Biochemist: What is the target, and where does the binder sit?

Structural biologist: It is an MGMT family protein from Kribbella. A nanobody sits mainly against its first helix, where glutamates lie among hydrophobic residues. Every structure and effect on binding here is computed, not measured.

Biochemist: The target sequence is: MDREEYVEAVLVAVESIPAGRVATYGDIAEYVGQGGPRQVGAVMREYGGAVGWWRVIRASGIPADEVLDQQIQLLRGDGIRVTNGKVNLREVRWNPEEQL

The starting nanobody is: QVQLVESGGGSVQAGGSLRLSCAASGYFNRVYAMGWFRQAPGKEREGVAALRRILRSTYYADSVKGRFTVSLDNAKNTVYLQMNSLKPEDTALYYCAALTSPRRGLLEPENYDYWGQGTQVTVSA

Computed backbone of the complex, before any changes:
Amino acid sequence: MDREEYVEAVLVAVESIPAGRVATYGDIAEYVGQGGPRQVGAVMREYGGAVGWWRVIRASGIPADEVLDQQIQLLRGDGIRVTNGKVNLREVRWNPEEQL
Amino acid sequence: QVQLVESGGGSVQAGGSLRLSCAASGYFNRVYAMGWFRQAPGKEREGVAALRRILRSTYYADSVKGRFTVSLDNAKNTVYLQMNSLKPEDTALYYCAALTSPRRGLLEPENYDYWGQGTQVTVSA
């Protein structure tokens, strides 16, 4: 994919995450089929404000330090339990095949 | 599944303007790009303009660049084609189409998955 194709593909993938579910940066990379978590992170840093950026988290289940409070509030607004700064990925991880 | 309905076609004299609309419904969140295509009698369908849904990057055929503008209203899930300085050679049946996978060639009709029924534009000399 060229750069604009890749950026659009990442943003479409993130916009597809329903309220109440989350994906890791690696999950998005796998869904897109190109790049890795770092490349997804770069796209989200620049363009994530256009989509549901709070639904993408690190594999640890811990939000990034610089947006921790804001992300937690948005996740709770989606109905996701956040305990001690962590999301339980086993409970809420997005499975794209469930919607199909 | 995306459903597309075009409107706004009609007859105008050369130099005139028309604005086409394409109302989209269904799974619009799965759409990567929207395109406008046209087919004149006896000719193959050709790409006119396209727009990426989220990035809003726009693409135009050389024959319409500077005269046509594609835009998107997210609130209405509606894509527009503003056609200015119309010429008789712009006479065609105009189609709206949606691309639901990441592909190059946004002006290539064979890449598009969903199509409207078309709206006629007739430009008289």
């Amino acid at each position: 994919m060229d750069r604009e194709e890749y950026v659009e593909a990442v943003l479409v993938a993130v916009e597809s995450i329903p309220a109440g579910r989350v994906a890791t940066y690696g999950d998005i990379a796998e869904y897109v089929g190109q790049g890795g978590p770092r490349q997804v992170g770069a796209v989200m840093r620049e363009y994530g404000g256009a989509v549901g950026w709070w639904r993408v988290i690190r594999a640890s289940g811990i939000p990034a330090d610089e947006v921790l409070d804001q992300q937690i509030q948005l996740l709770r607004g989606d109905g996701i339990r956040v305990t001690n700064g962590k999301v339980n990925l086993r409970e809420v991880r997005w499975n794209p095949e469930e919607q199909l | 599944q995306v459903q597309l309905v075009e409107s706004g076609g009609g007859s105008v004299q050369a130099g005139g303007s028309l604005r086409l609309s394409c109302a989209a419904s269904g799974y619009f969140n799965r759409v990567y790009a929207m395109g406008w295509f046209r087919q004149a009698p006896g000719k193959e369908r050709e790409g006119v303009a396209a727009l990426r849904r989220i990035l809003r990057s726009t693409y135009y055929a050389d024959s319409v660049k500077g005269r046509f503008t594609v835009s998107l209203d997210n609130a209405k899930n509606t894509v527009y084609l503003q056609m200015n300085s119309l010429k008789p050679e712009d006479t065609a049946l105009y189609y709206c189409a949606a691309l639901t996978s990441p592909r190059r060639g946004l002006l290539e009709p064979e890449n598009y998955d969903y199509w409207g029924q078309g709206t006629q534009v007739t430009v008289s000399a």

Numbering is sequential along each chain. What does binder Arg52 to Asn do in CDR2?

Structural biologist: Arg52 forms a salt bridge with target Glu4 and rests against Glu5 and Glu8. Predicted affinity is far lower. No reliable pose emerges; perhaps asparagine is too short and polar to cover this surface.

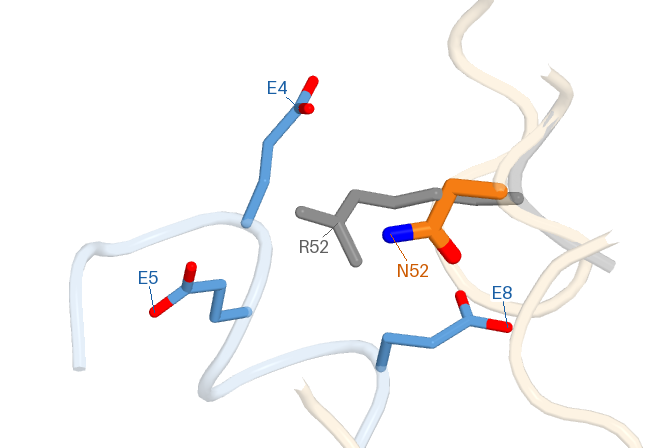
Arg52 to Asn, overlaid on the earlier pose, with the old side chain gray, the new orange, and target Glu4, Glu5 and Glu8 blue. These views use one predicted model apiece and draw its polar contacts as dashes; the discussion ignores those that don't recur across predictions.

Biochemist: What about Ile54 to Ala with Leu55 to Thr?

Structural biologist: Ile54 covers target Glu8, Leu11 and Val12, and Leu55 covers Glu4, Val7, Glu8 and Tyr47. Both backbones hydrogen-bond to Glu8. The pair is computed to be strongly unfavorable, leaving no dependable pose. Lost hydrophobic bulk is a likely cause, though neither substitution is isolated.

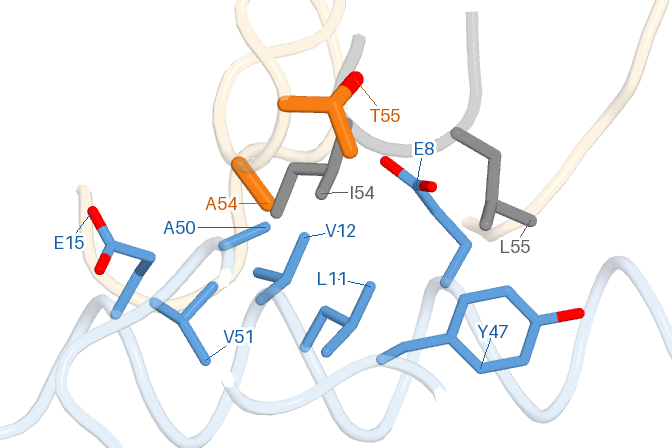
Ile54 to Ala and Leu55 to Thr, near target Glu8, Leu11, Val12 and Tyr47.

Biochemist: And Ser57 to Tyr, in the same loop?

Structural biologist: Ser57 hydrogen-bonds to target Glu4. Tyrosine is predicted to impair binding severely. The binder's placement becomes uncertain, possibly because the ring cannot fit where a small hydroxyl does.

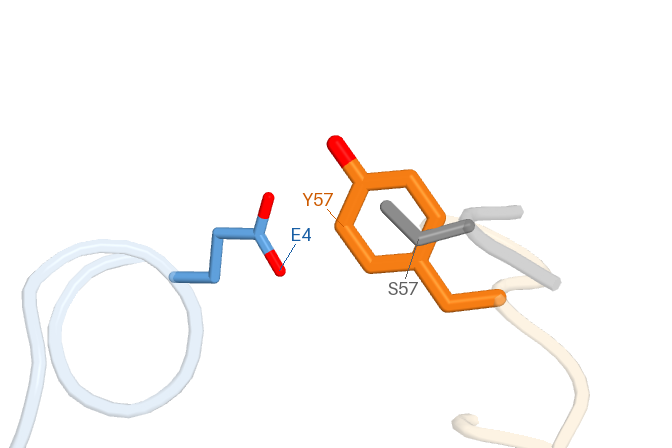
Ser57 to Tyr, beside target Glu4.

Biochemist: How does Arg52 to Leu fare?

Structural biologist: It removes the arginine bridging to target Glu4. Predicted affinity is far higher, and this becomes the working design. Leucine lies against target Glu4 and Glu8, probably suiting their methylene groups. Binder Tyr27 gains a hydrogen bond to target Gln99, and binder Tyr32 to the Glu5 backbone, while binder Tyr59 and Arg104 lose theirs.

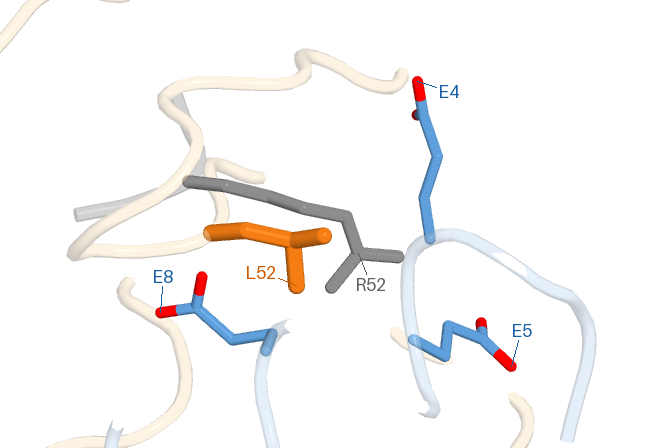
Arg52 to Leu, with target Glu4, Glu5 and Glu8.

Biochemist: What about Arg30 to Val, in CDR1?

Structural biologist: Arg30 now only grazes target Val12 and Ser16. Predicted affinity is about the same, so arginine stays. Valine grazes the same residues, and binder Tyr27 loses its bond to target Gln99, suggesting this edge contributes little here.

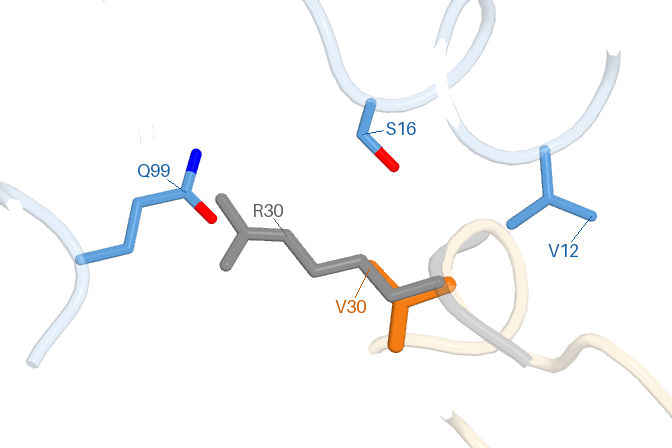
Arg30 to Val, near target Val12, Ser16 and Gln99.

Biochemist: And Arg104 to Pro, in CDR3?

Structural biologist: Arg104 just brushes target Met1. The substitution is computed to be favorable and joins the working design. Proline lightly touches target Met1 and Glu5, while binder Tyr27 and Pro102 lose contacts. That hardly explains the gain; proline may stiffen the loop.

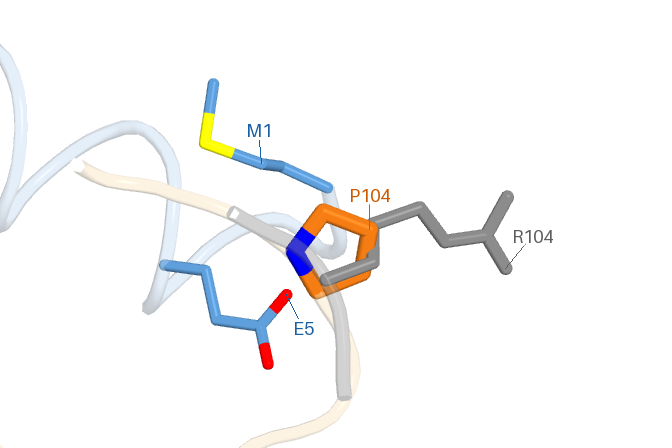
Arg104 to Pro, beside target Met1 and Glu5.

Biochemist: What does Ile54 to Lys do?

Structural biologist: Ile54 sits against target Glu8, Leu11 and Val12. Predicted affinity is lower, so isoleucine remains. Lysine keeps those contacts and adds a salt bridge to target Glu15, but placing a charge over hydrophobic residues probably costs more than the bridge returns.

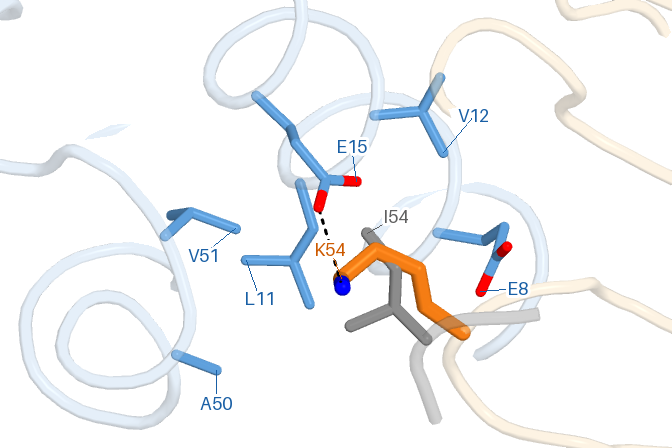
Ile54 to Lys, with target Glu8, Leu11, Val12 and Glu15.

Biochemist: And Tyr32 to Leu, in CDR1?

Structural biologist: Tyr32 hydrogen-bonds to the target's Glu5 backbone and touches Glu5, Glu8 and Ala9. The change is computed to be roughly neutral and is not kept. Leucine meets target Ala9 and Val12, and CDR3 gains packing against target Met1 and Val32, perhaps offsetting the lost bond.

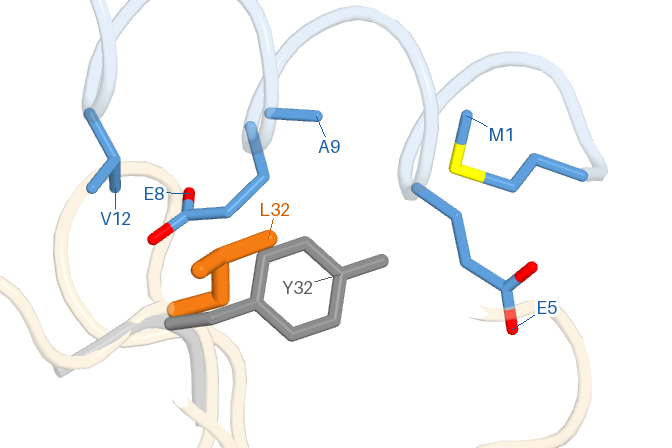
Tyr32 to Leu, near target Glu5, Glu8, Ala9 and Val12.

Biochemist: What about Tyr59 to Met, in CDR2?

Structural biologist: Tyr59 skims target Asp2, Glu4 and Glu5. Predicted binding hardly changes, and tyrosine stays. Methionine finds no consistent partner, suggesting a peripheral position.

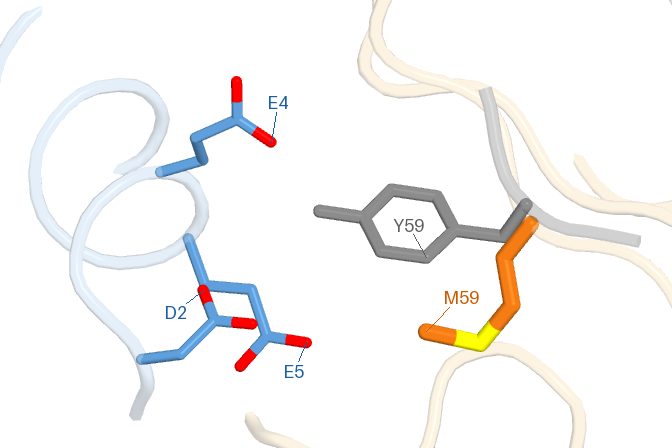
Tyr59 to Met, near target Asp2, Glu4 and Glu5.

Biochemist: This round pairs Asn29 to Gly in CDR1 with Leu106 to Phe in CDR3. What happens?

Structural biologist: Asn29 scarcely reaches target Val12 and Glu15, while Leu106 leans on Glu5. Together the substitutions are predicted to impair binding greatly. Glycine's contacts remain faint and phenylalanine still meets Glu5, but binder Tyr32 loses its packing there. This round alone cannot divide the blame.

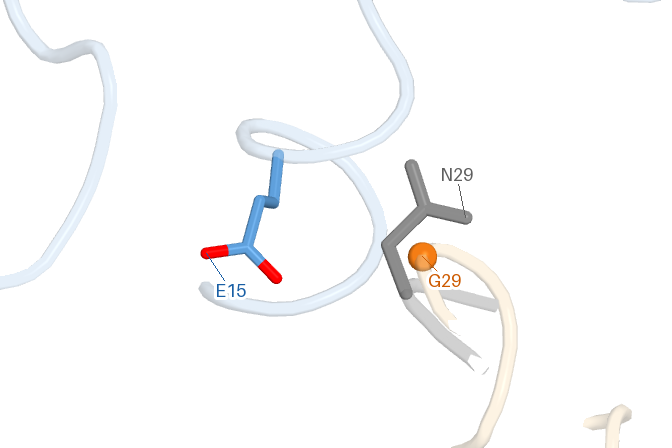
Asn29 to Gly, beside target Glu15.

Biochemist: And Leu106 to Phe alone?

Structural biologist: Replacing that leucine against target Glu5 is computed to be unfavorable, though less so than the pair, so glycine probably adds its own cost. Phenylalanine keeps the contact, but its rigid ring may fit less well. Leucine stays.

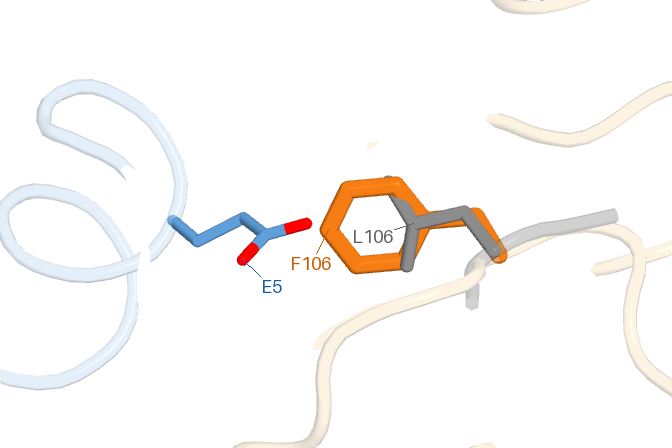
Leu106 to Phe, beside target Glu5.

Biochemist: What about Leu52 to Asn?

Structural biologist: Leu52 rests on target Glu4 and Glu8. Predicted affinity is much lower, with no trustworthy pose. Asparagine is close to leucine in size, so nonpolar character seems to matter.

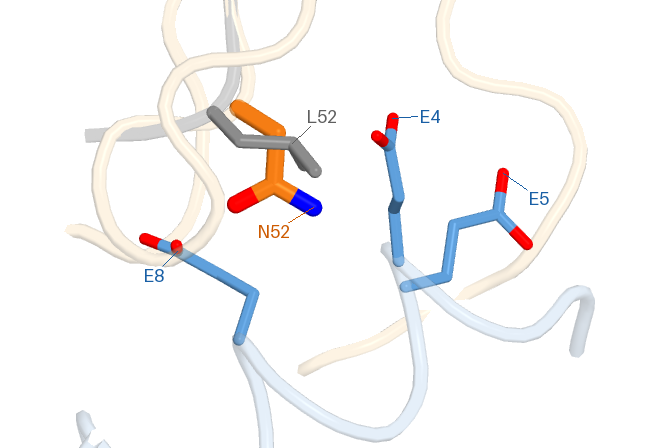
Leu52 to Asn, overlaid on the earlier pose, with target Glu4, Glu5 and Glu8.

Biochemist: And Tyr32 to Arg with Pro102 to Leu?

Structural biologist: Tyr32 contacts target Glu5, Glu8 and Ala9, and Pro102 in CDR3 touches Ala9. The pair is predicted to improve binding, and both enter the working design. Arg32 forms a salt bridge with target Glu5 and lies across Ala9 and Val12, while Leu102 reaches target Met1, Tyr31 and Val32. Binder Pro104 also settles against Met1, and the Gly105 backbone bonds to Glu5. Charge pairing and hydrophobic burial may both help, but their effects cannot be separated.

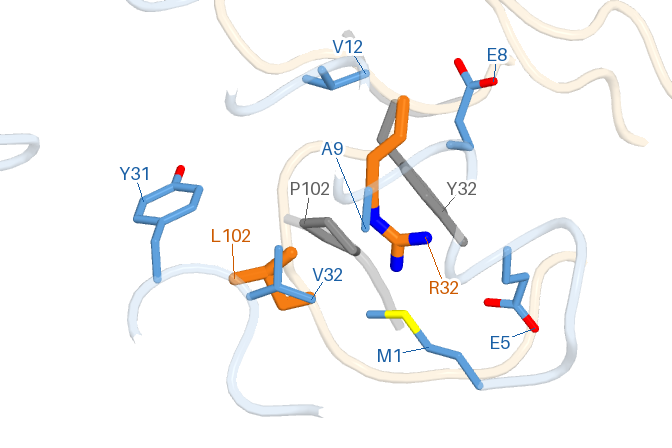
Tyr32 to Arg and Pro102 to Leu, with target Met1, Glu5, Ala9, Val12, Tyr31 and Val32.

Biochemist: How does Arg30 to Gln fare?

Structural biologist: Arg30 now hydrogen-bonds to the backbone of target Pro96. With glutamine, predicted affinity is lower. It only brushes target Val12, Ser16 and Tyr31, and binder Arg32 loses its salt bridge. Arginine stays, and its reach seems useful in this setting.

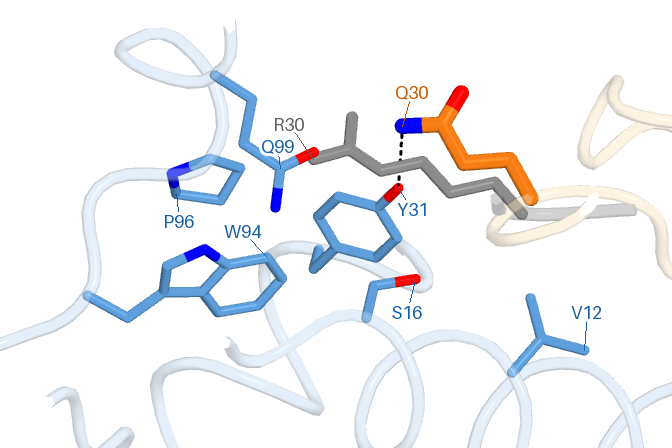
Arg30 to Gln, near target Val12, Ser16, Tyr31 and Pro96.

Biochemist: And Asn29 to Gln?

Structural biologist: Asn29 makes glancing contact with target Ser16. Predicted affinity is essentially unchanged, so asparagine remains. Glutamine lies against Ser16 and bonds to its backbone, perhaps merely replacing bonds to water.

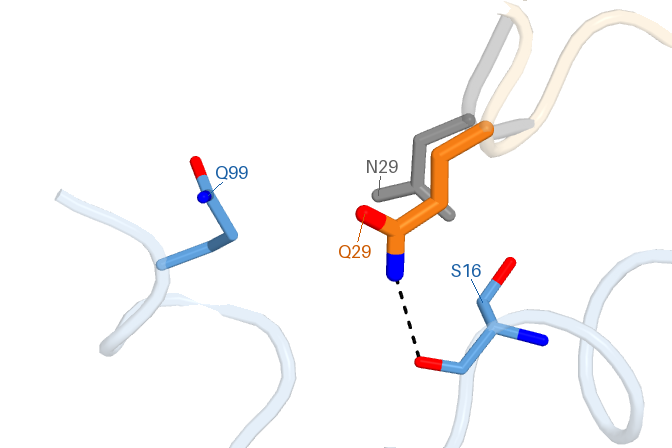
Asn29 to Gln, near target Ser16 and Gln99.

Biochemist: What does Leu106 to Phe do in the current working design?

Structural biologist: Leu106 still leans on target Glu5. Here the substitution is computed to be strongly unfavorable. The ring keeps that contact, but binder Arg32 loses its salt bridge and Leu102 leaves target Tyr31, suggesting the bulk disturbs its neighbors.

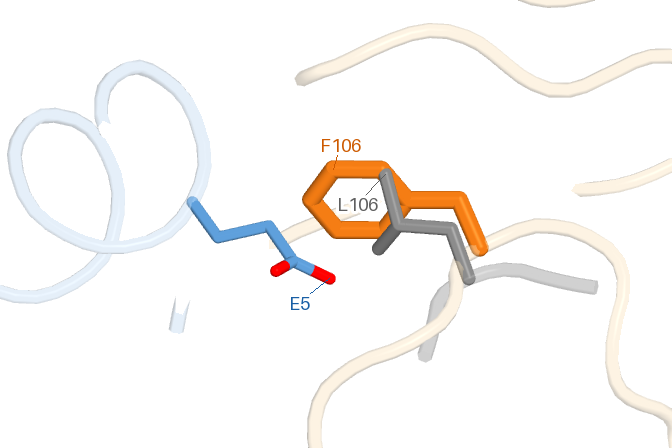
Leu106 to Phe, with target Glu5.

Biochemist: What about Ile54 to Asn with Tyr59 to Lys?

Structural biologist: Ile54 covers target Glu8, Leu11 and Val12, while Tyr59 skims Asp2, Glu4 and Glu5. Predicted affinity is far lower, and the pose is unresolved. Earlier rounds make the lost isoleucine the likelier cause, without proving it.

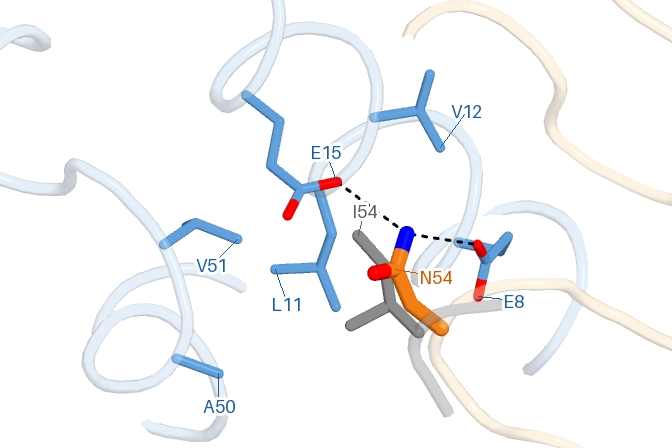
Ile54 to Asn, near target Glu8, Leu11 and Val12.

Biochemist: And Arg30 to Gln with Gly105 to His?

Structural biologist: Arg30 bonds to the target's Pro96 backbone, and Gly105 uses its own backbone to bond to Glu5. The pair is predicted to impair binding severely. Histidine keeps that bond, but glutamine only grazes target Val12, and the binder loses Arg32's bridge and Leu102's contact with Tyr31. The drop exceeds that for glutamine alone, so histidine may strain CDR3.

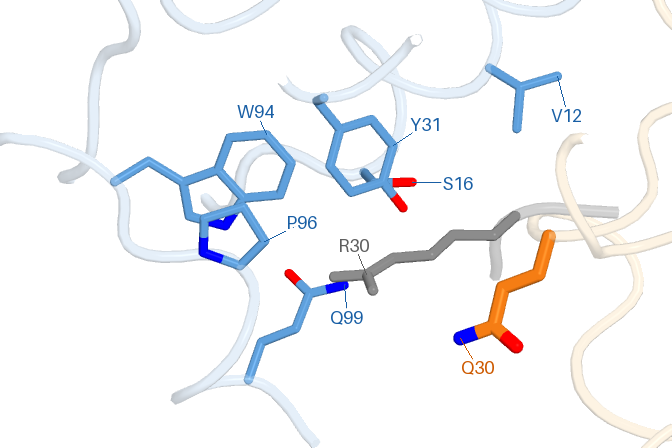
Arg30 to Gln, with target Val12, Tyr31 and Pro96.

Biochemist: What does Leu52 to Tyr do?

Structural biologist: Leu52 lies against target Glu4 and Glu8. Tyrosine is computed to be highly unfavorable. It also touches target Glu5, but binder Arg32 loses its bridge there, and Leu102 and Pro104 lose packing. The larger ring probably shifts the interface.

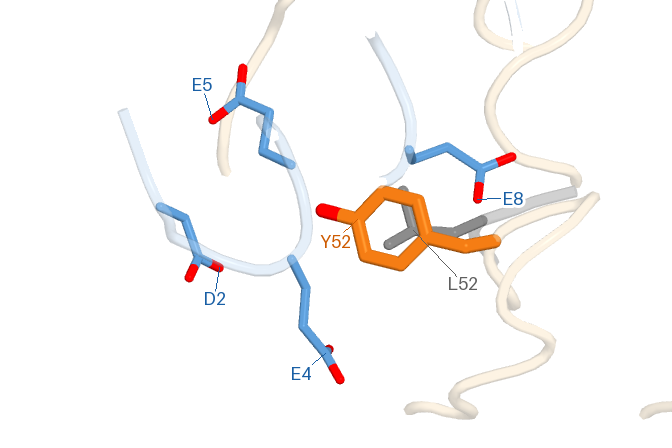
Leu52 to Tyr, near target Asp2, Glu4, Glu5 and Glu8.

Biochemist: Which design comes out best overall?

Structural biologist: The one carrying Arg52 to Leu, Arg104 to Pro, Tyr32 to Arg and Pro102 to Leu. Its interface is confidently modelled, and its predicted affinity is far higher than the starting nanobody's.

Its sequence is: QVQLVESGGGSVQAGGSLRLSCAASGYFNRVRAMGWFRQAPGKEREGVAALLRILRSTYYADSVKGRFTVSLDNAKNTVYLQMNSLKPEDTALYYCAALTSLRPGLLEPENYDYWGQGTQVTVSA

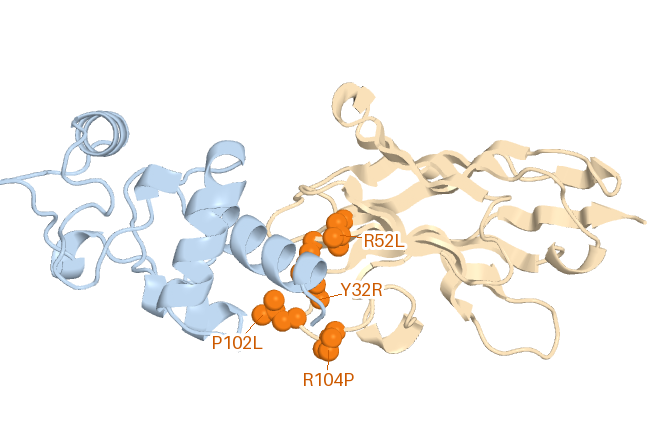
The final complex, with the target pale blue, the binder pale orange and the substituted side chains as orange spheres.

Biochemist: So what does this target want from a binder?

Structural biologist: The predictions favor aliphatic side chains in CDR2: Leu52 against target Glu4 and Glu8, with Ile54 and Leu55 over target Val7, Leu11, Val12 and Tyr47. Polar contacts surround them. The backbone of binder residues 53 to 55 bonds to Glu8, small Ser57 bonds to Glu4, and Arg53 and Arg32 pair with Glu15 and Glu5 respectively. Binder Arg30 reaches the target's Pro96 backbone.

In CDR3, they favor Leu102, tested only alongside Arg32, against target Met1, Tyr31 and Val32, with Pro104 on Met1 and Gly105 and Leu106 at Glu5.

They disfavor asparagine at binder position 52, lysine at 54, shrinking 54 and 55 together, and aromatic rings at 52, 57 and 106. Although the site is acidic, an added salt bridge or hydrogen bond does not by itself raise predicted affinity; well-fitted nonpolar packing appears to matter more.